The target was DNA-directed RNA polymerase subunit E from Pleistophoridae, or possibly one domain of it. The site ran from the exposed edge of its N-terminal strand, across a largely nonpolar patch of sheet, to a neighbouring helix, with a strand and loop off to one side.

The target sequence was: MFFISELSHTIHLSPNYFDTNLQYAVRSHLLEEVEGACSSDHGFILAVLSIQNVGEAVLNHMGSVLFKVKYTAITLKPVRNEVIEVKVDEVNTMGLFAHIGPLSIFVSNYQIPSNLQESIKKDTLVRLKIIGTKIDKNEIYAVGTINEEFLGVIL

The starting binder sequence was: MKKEEEISLSELIKLLKAKYEELSKILKELFKNPGNSAEAKRFIKILKRLQQIIKELKKQQNN

A model of the two together, with the target as the first chain:
Amino acid sequence: MFFISELSHTIHLSPNYFDTNLQYAVRSHLLEEVEGACSSDHGFILAVLSIQNVGEAVLNHMGSVLFKVKYTAITLKPVRNEVIEVKVDEVNTMGLFAHIGPLSIFVSNYQIPSNLQESIKKDTLVRLKIIGTKIDKNEIYAVGTINEEFLGVIL
Amino acid sequence: MKKEEEISLSELIKLLKAKYEELSKILKELFKNPGNSAEAKRFIKILKRLQQIIKELKKQQNN
């Protein structure tokens, strides 16, 4: 679910930053560009922890300066078959909804045993298994099941 | 290529709080020089986002 990941990103800076606090400009641009971004490879970037390396400046044909930055970050990535315990946010005719930070979680009624469907409501604590994940436009989603042994409502 | 390490929610919140303190120190240093206003604005925005993330995750820890 939560990870410390080693990542790389190329930032573009104006040459004007070379005469002042370049290290702060590199850091501020990196954080602004990568924090809150999603990809299937590393999931949702919650926060940059440290900058490990800033590559040598490369001037492009447009007059921008490129820096390849290696950094560590905290990421949120749902893993298939991961078992998690979450509080139910909402129940409707389609199923139950929950979340972990920016991660949205859905469990279809087809994945809820009929004997549990009437007992599950807002604020019910459930143990579920992740059966699928999706990323769409920097949003991260998971689908789960409670229709297996050792899953369901937690008392 | 194993470039990731799994952490708990408790450890995550601890790391995010430490990050908030680090960035707050950087913002304080940036205010010492008037030429840093653009970077300072970026760090203010970053700190606000981080504070909100910490707040939301603490709610889920205390359930």
């Amino acid at each position: 679910m939560f990870f410390i990941s080693e990542l790389s990103h190329t930032i573009h800076l104006s040459p004007n930053y070379f005469d002042t606090n370049l290290q702060y400009a590199v850091r501020s641009h990196l954080l602004e560009e990568v924090e809150g971004a999603c990809s299937s490879d590393h999931g949702f970037i919650l926060a940059v922890l440290s900058i490990q390396n800033v590559g040598e400046a490369v001037l492009n044909h447009m007059g921008s300066v490129l820096f390849k930055v290696k950094y560590t970050a905290i990421t949120l990535k749902p893993v298939r078959n991961e078992v998690i315990e979450v509080k139910v946010d909402e129940v409707n005719t389609m199923g139950l909804f929950a979340h972990i930070g920016p991660l949205s979680i859905f469990v279809s009624n087809y994945q809820i045993p009929s004997n549990l469907q009437e007992s599950i409501k807002k604020d019910t604590l459930v143990r579920l298994k992740i059966i699928g994940t999706k990323i769409d436009k920097n949003e991260i989603y998971a689908v789960g099941t409670i229709n297996e042994e050792f899953l369901g409502v937690i008392l | 290529m194993k470039k990731e390490e799994e952490i708990s929610l408790s450890e995550l919140i601890k790391l995010l709080k430490a990050k908030y303190e680090e960035l707050s120190k950087i913002l304080k240093e940036l205010f010492k020089n008037p030429g840093n206003s653009a970077e300072a604005k970026r760090f203010i925005k970053i700190l606000k986002r981080l504070q909100q993330i910490i707040k939301e995750l603490k709610k889920q820890q205390n359930n």

The binder had 63 residues, folded into a short strand and two helices. Its strand paired with the target's around F2 and I4, while its helices lay over the sheet and against the target helix bearing Y24, R27 and L31. Every structure and binding effect described here is a computed prediction, not a measurement.

Round 1 combined E6D and I53L, and the pair was predicted to be neutral. Binder D6 still touched target F3 and no longer sat near the like-charged target E82, while L53 rested more fully against target L46. However, binder E4 lost its salt bridge to target K77, so small gains and losses may have cancelled. The start remained the running best.

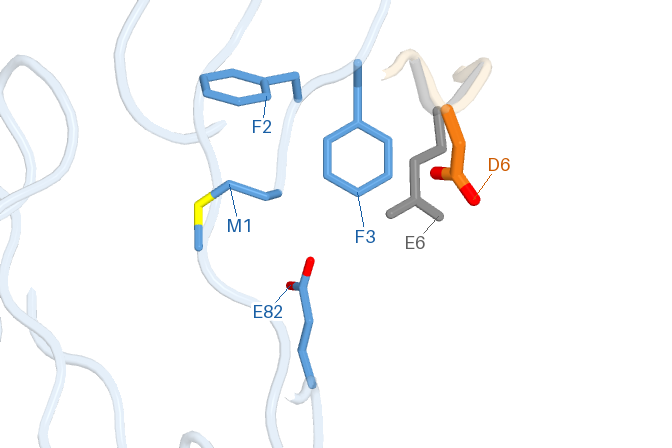
E6D beside target M1, F2, F3 and E82, with the old side chain gray, the new one orange and target residues blue. These views use one predicted model apiece and draw its polar contacts as dashes; a bond that most other predictions lack is treated as absent in the text.

With L15V and I46V in round 2, predicted binding was weaker. Binder L15 had spanned target I4, L49 and I74, whereas valine reached only L49. V46 kept its contact with target L31. Thinner coverage of the nonpolar sheet was a plausible cause, and neither substitution was kept.

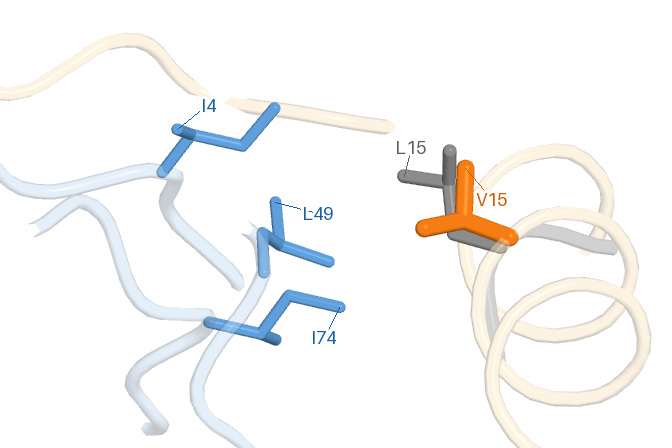
L15V with target I4, L49 and I74.

Round 3 brought K19E and R42F, and predicted affinity fell. Binder position 19 traded a hydrogen bond to the backbone of target V48 for a salt bridge with target R27. F42 still lay against target S28 and E32, but its ring could replace neither arginine's salt bridge to E32 nor its hydrogen bond to target Y17. The new ion pair apparently did not repay these losses.

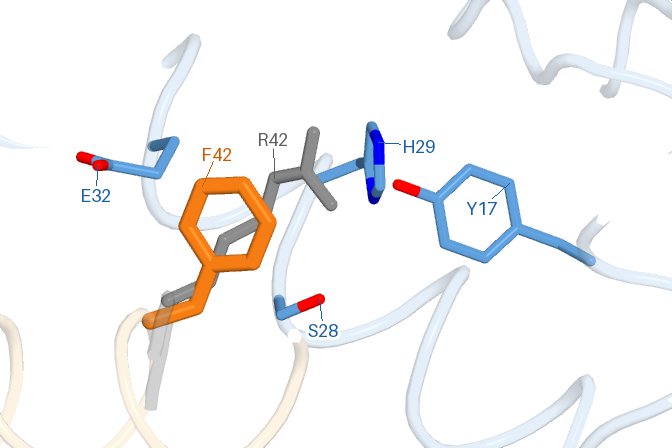
R42F with target Y17, S28, H29 and E32.

N36D and Q60R, in round 4, were computed to be strongly unfavorable. Binder D36 preserved the hydrogen bond to target N21. Q60 had hydrogen-bonded to target H99 and G101, while arginine stayed against target I100 but bonded to the backbone of target E85 instead. The contacts alone did not account for so large an effect.

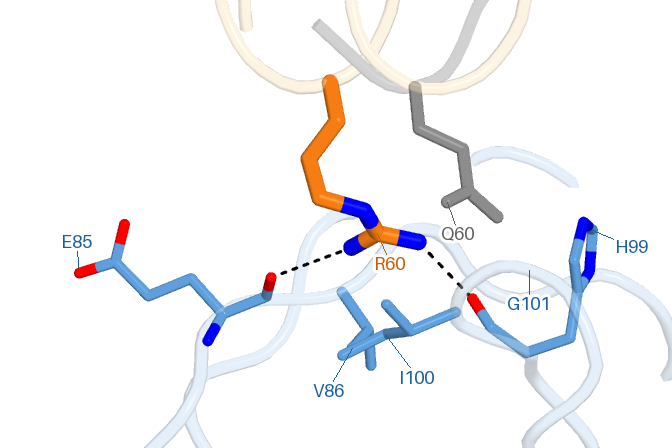
Q60R with target E85, V86, H99, I100 and G101.

Round 5 paired I7N with E22Q, and predicted binding was far weaker. The variant could not be placed reliably on the target, so its contacts were unknown. Binder I7 had joined the strand pairing and covered target F2 and I4, a greasy setting ill suited to asparagine. E22 had formed a salt bridge with target R27, which glutamine cannot do. Either change could have mattered.

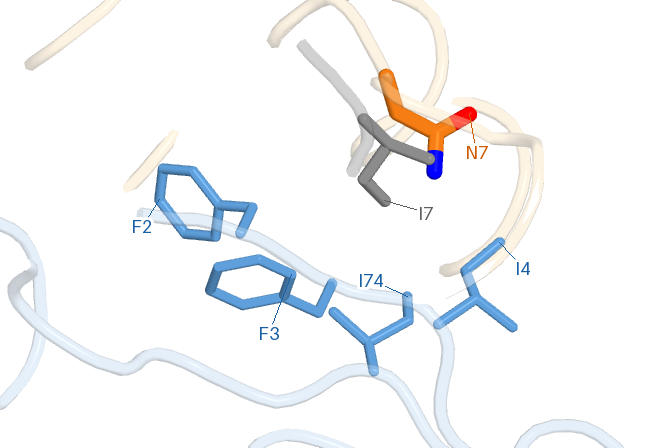
I7N with target F2, F3, I4 and I74.

In round 6, I26E and N36Q were predicted to be deleterious. Binder Q36 still bonded to target N21. Isoleucine 26 had nestled against target Y24 and R27, whereas glutamate offered only a salt bridge to R27, suggesting that nonpolar cover was worth more here than added charge.

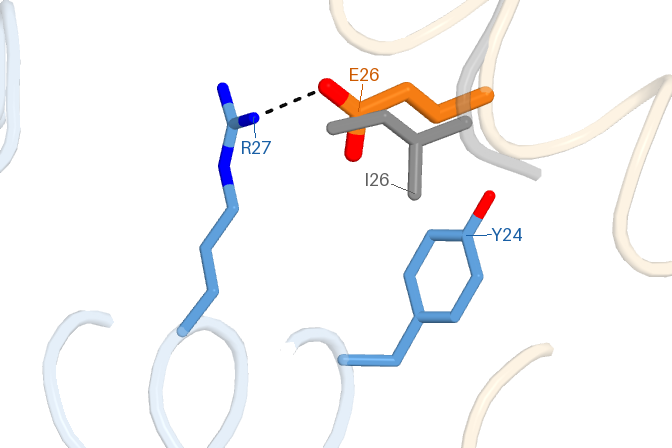
I26E with target Y24 and R27.

E11I and L23T followed in round 7 and were predicted to be harmless. Binder position 11 stayed clear of the target with either side chain. The smaller T23 let go of target L31 at no evident cost, perhaps because binder I46 also covered that leucine. The running best was unchanged.

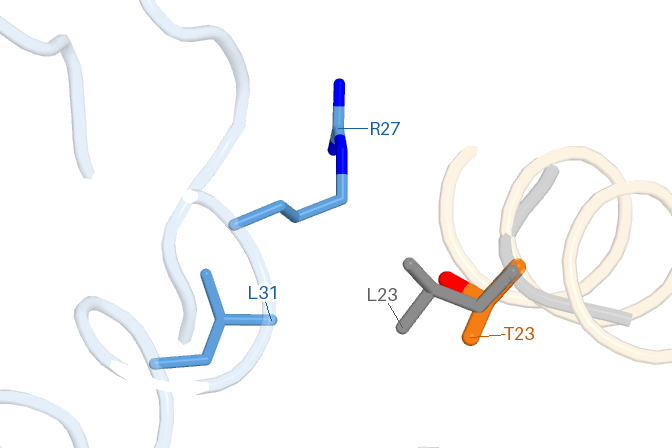
L23T with target R27 and L31.

When round 8 introduced I7F and Q60T, predicted affinity fell. Binder F7 added contacts with target F3 and I74 but lost the backbone hydrogen bond to target F2, so the ring may have disturbed the strand pairing. The shorter T60 retained target I100 and G101 but no longer reached H99.

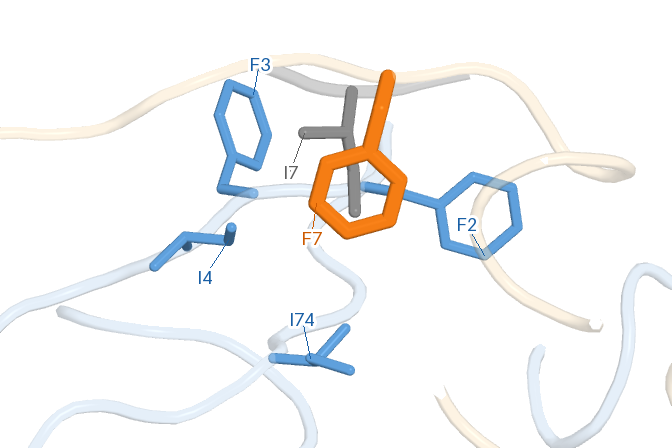
I7F with target F2, F3, I4 and I74.

Round 9 tested I7M with Q60E, a combination predicted to be severely harmful. Binder M7 kept the backbone bond to target F2 and spread onto target F3 and I74. E60 still engaged target H99, I100 and G101, though it lost the bond to the H99 backbone. Placing a charge beside backbone carbonyls may have been costly, but the contacts explained little.

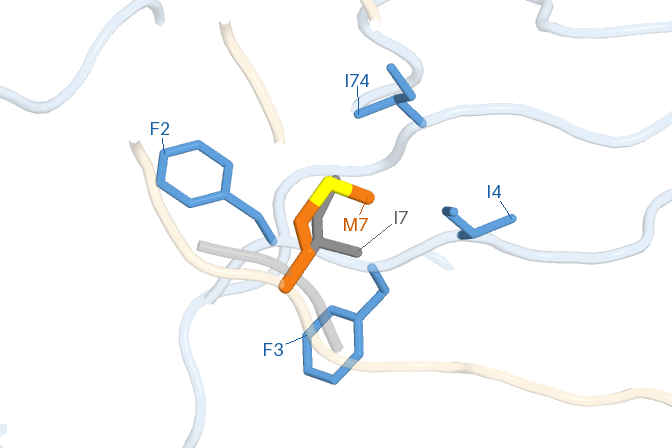
I7M with target F2, F3, I4 and I74.

For E5G and Q60R in round 10, predicted binding was much weaker. Binder G5 maintained the backbone bond to target I4, although glycine generally destabilizes a strand. R60 again turned to target E85, and binder L9 and L12 slipped off target F2 and L46, respectively. Two large losses cast suspicion on arginine, though it was never tested alone.

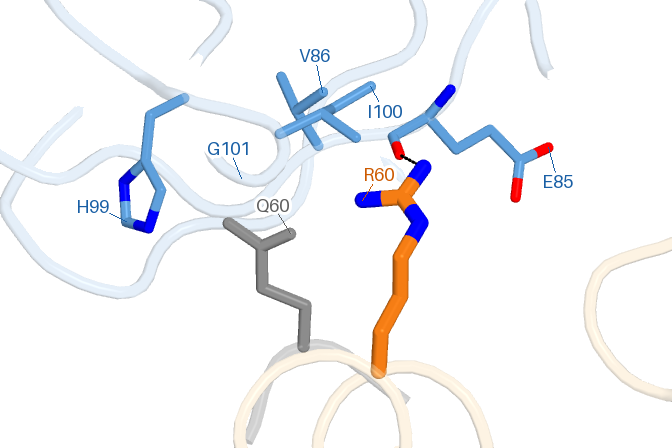
Q60R with target E85, V86, H99, I100 and G101.

Round 11 made E4L and K45P, and predicted affinity rose. Binder E4 had touched target F3 and S5 and formed a salt bridge with target K77. Leucine instead lay against target I4 and E6, with a backbone hydrogen bond to I4. Binder K2 took over from K3 in pairing with target E6, and binder M1 settled onto target S5, L7 and H42.

This looked like a shift in strand register that gave the leucine a nonpolar partner. Binder position 45 had no persistent target contact before or after, but proline can reshape a helix, so its share was unresolved. Both substitutions entered the running best.

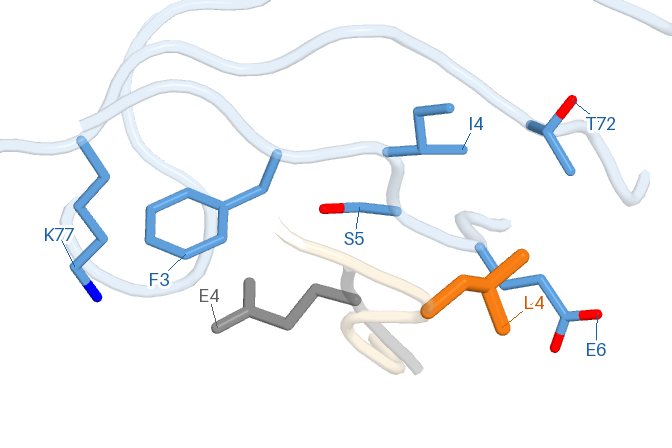
E4L with target F3, I4, S5, E6, T72 and K77.

On that background, round 12's L15Y and I26E were computed to be unfavorable. Binder L15 by then touched only target I74. Tyrosine also reached target I4 and L49, but binder L16 lost its hold on I74. E26 again gave up target Y24 for a salt bridge with R27, echoing round 6.

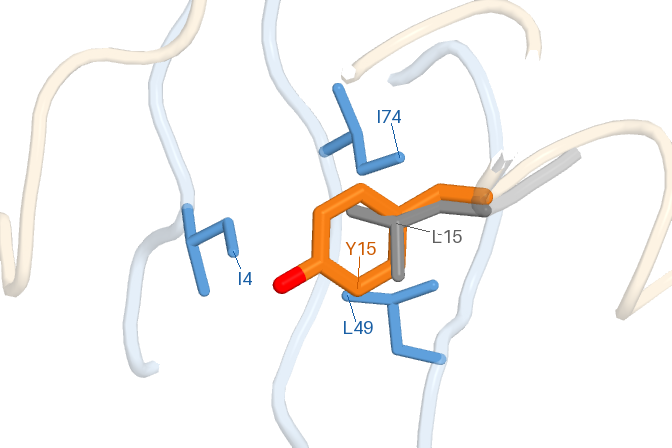
L15Y with target I4, L49 and I74.

K2A and E5V came in round 13, where predicted binding was weaker. Binder A2 lost the backbone pairing with target E6, and V5 kept its hydrogen bond to target I4 but not the accompanying packing. Binder M1 also left target S5, as though the strand's tip had frayed.

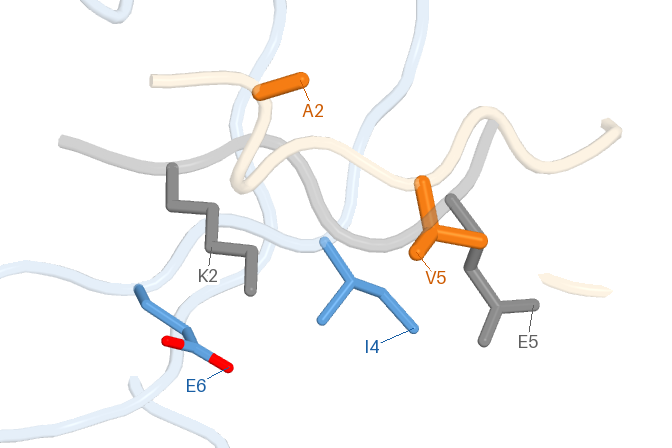
E5V and K2A with target I4 and E6.

Round 14 combined L12H and R49Y, and predicted affinity fell sharply, leaving no trustworthy binding arrangement. Binder L12 had sat among target F2, L46 and I74, where a polar imidazole would probably be hard to bury. R49 had lain against target E35, whose charge tyrosine cannot complement. The two effects could not be separated.

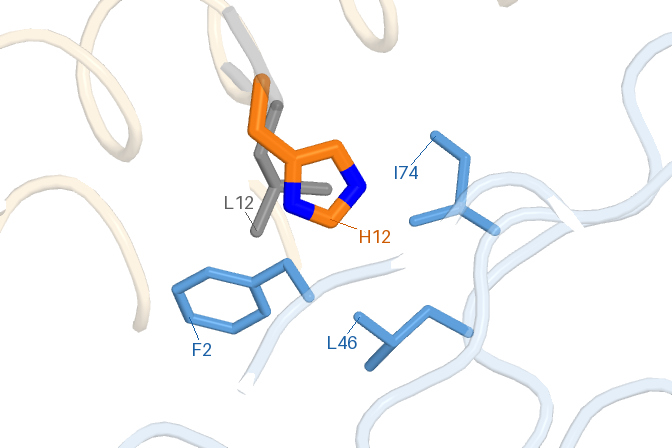
L12H, laid onto the earlier design's pose, with target F2, L46 and I74.

In round 15, L23I and N63M left predicted binding about the same. Binder I23 only grazed target R27 and L31, again suggesting a tolerant position. M63 added target V86 to the contacts asparagine had made with target K87 and L125, perhaps worth little at a chain end. Neither was carried forward.

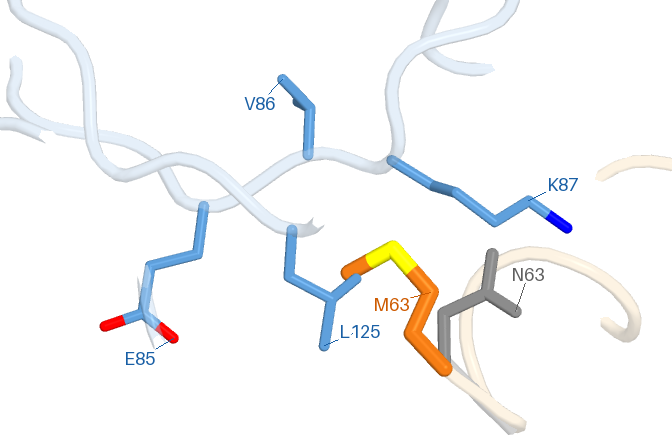
N63M with target E85, V86, K87 and L125.

I53H and L57F, in round 16, were predicted to be beneficial. Binder I53 had only brushed target L46, and histidine sat firmly against it. L57 had hardly reached target G101, whereas phenylalanine contacted target F2, L46, I100 and G101. The ring probably filled an underused hydrophobic hollow, though histidine may have contributed too. Both joined the running best.

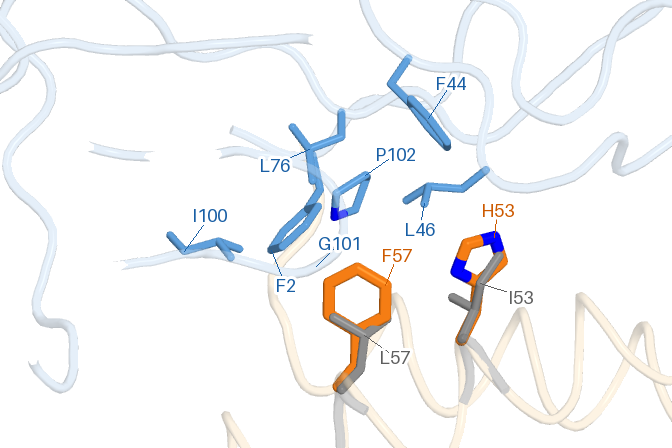
L57F and I53H with target F2, F44, L46, L76, I100, G101 and P102.

Round 17 tried M1S and Q60K, which were predicted to be neutral. Binder S1 kept target L7 and exchanged contacts with target S5 and H42 for a hydrogen bond to target D41. K60 stayed against target I100 and bonded to the E85 backbone, much as arginine had. Losing glutamine's bonds was therefore not always costly, at least in this background. Neither substitution was retained.

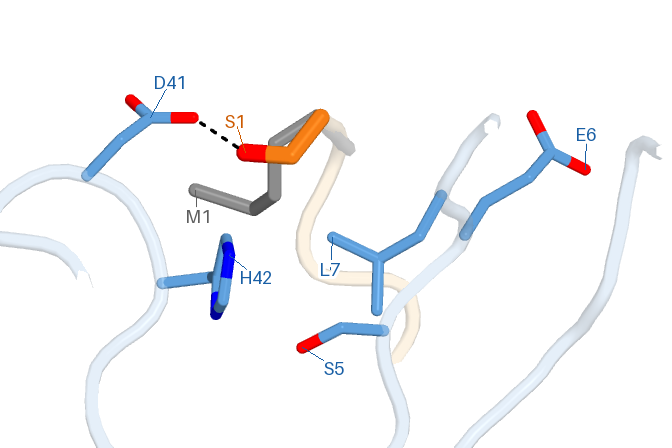
M1S with target S5, E6, L7, D41 and H42.

The best design overall came from round 16 and carried E4L, K45P, I53H and L57F. Its interface was modelled with confidence, and its predicted binding was far stronger than the start's.

Its sequence was: MKKLEEISLSELIKLLKAKYEELSKILKELFKNPGNSAEAKRFIPILKRLQQHIKEFKKQQNN

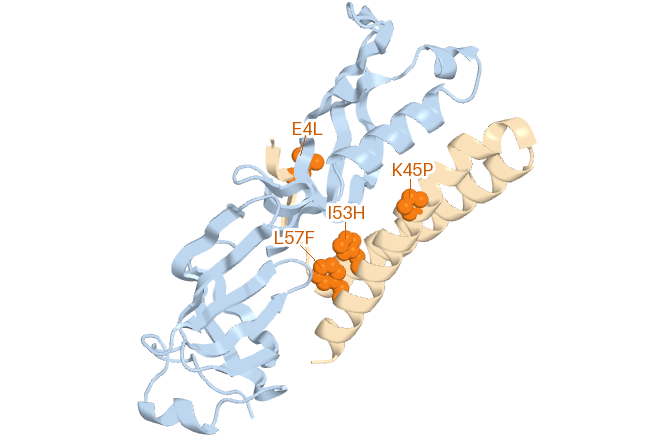
The whole final complex, with the target pale blue, the binder pale orange and side chains that differ from the start as orange spheres.

Substitutions came in pairs, so individual preferences remain inferences. The predictions favored a binder strand paired from target F2 to E6, with leucine at binder position 4 and isoleucine at 7. They favored leucines at binder 12 and 15 over the nonpolar sheet, isoleucine at 26 against target Y24, and an aromatic ring at 57 among target F2, L46 and I100, accompanied by histidine at 53. Around this core, they supported keeping binder K19 for the target V48 backbone, and binder E22, R42 and R49 opposite target R27, E32 and E35.

Binder positions 1, 11, 23 and 63 appeared tolerant, and 60 was best left as glutamine, with lysine tolerated in one setting. The predictions argued against polar residues at binder 7 or 12, glutamate at 26, arginine or glutamate at 60, and trimming side chains along the paired strand.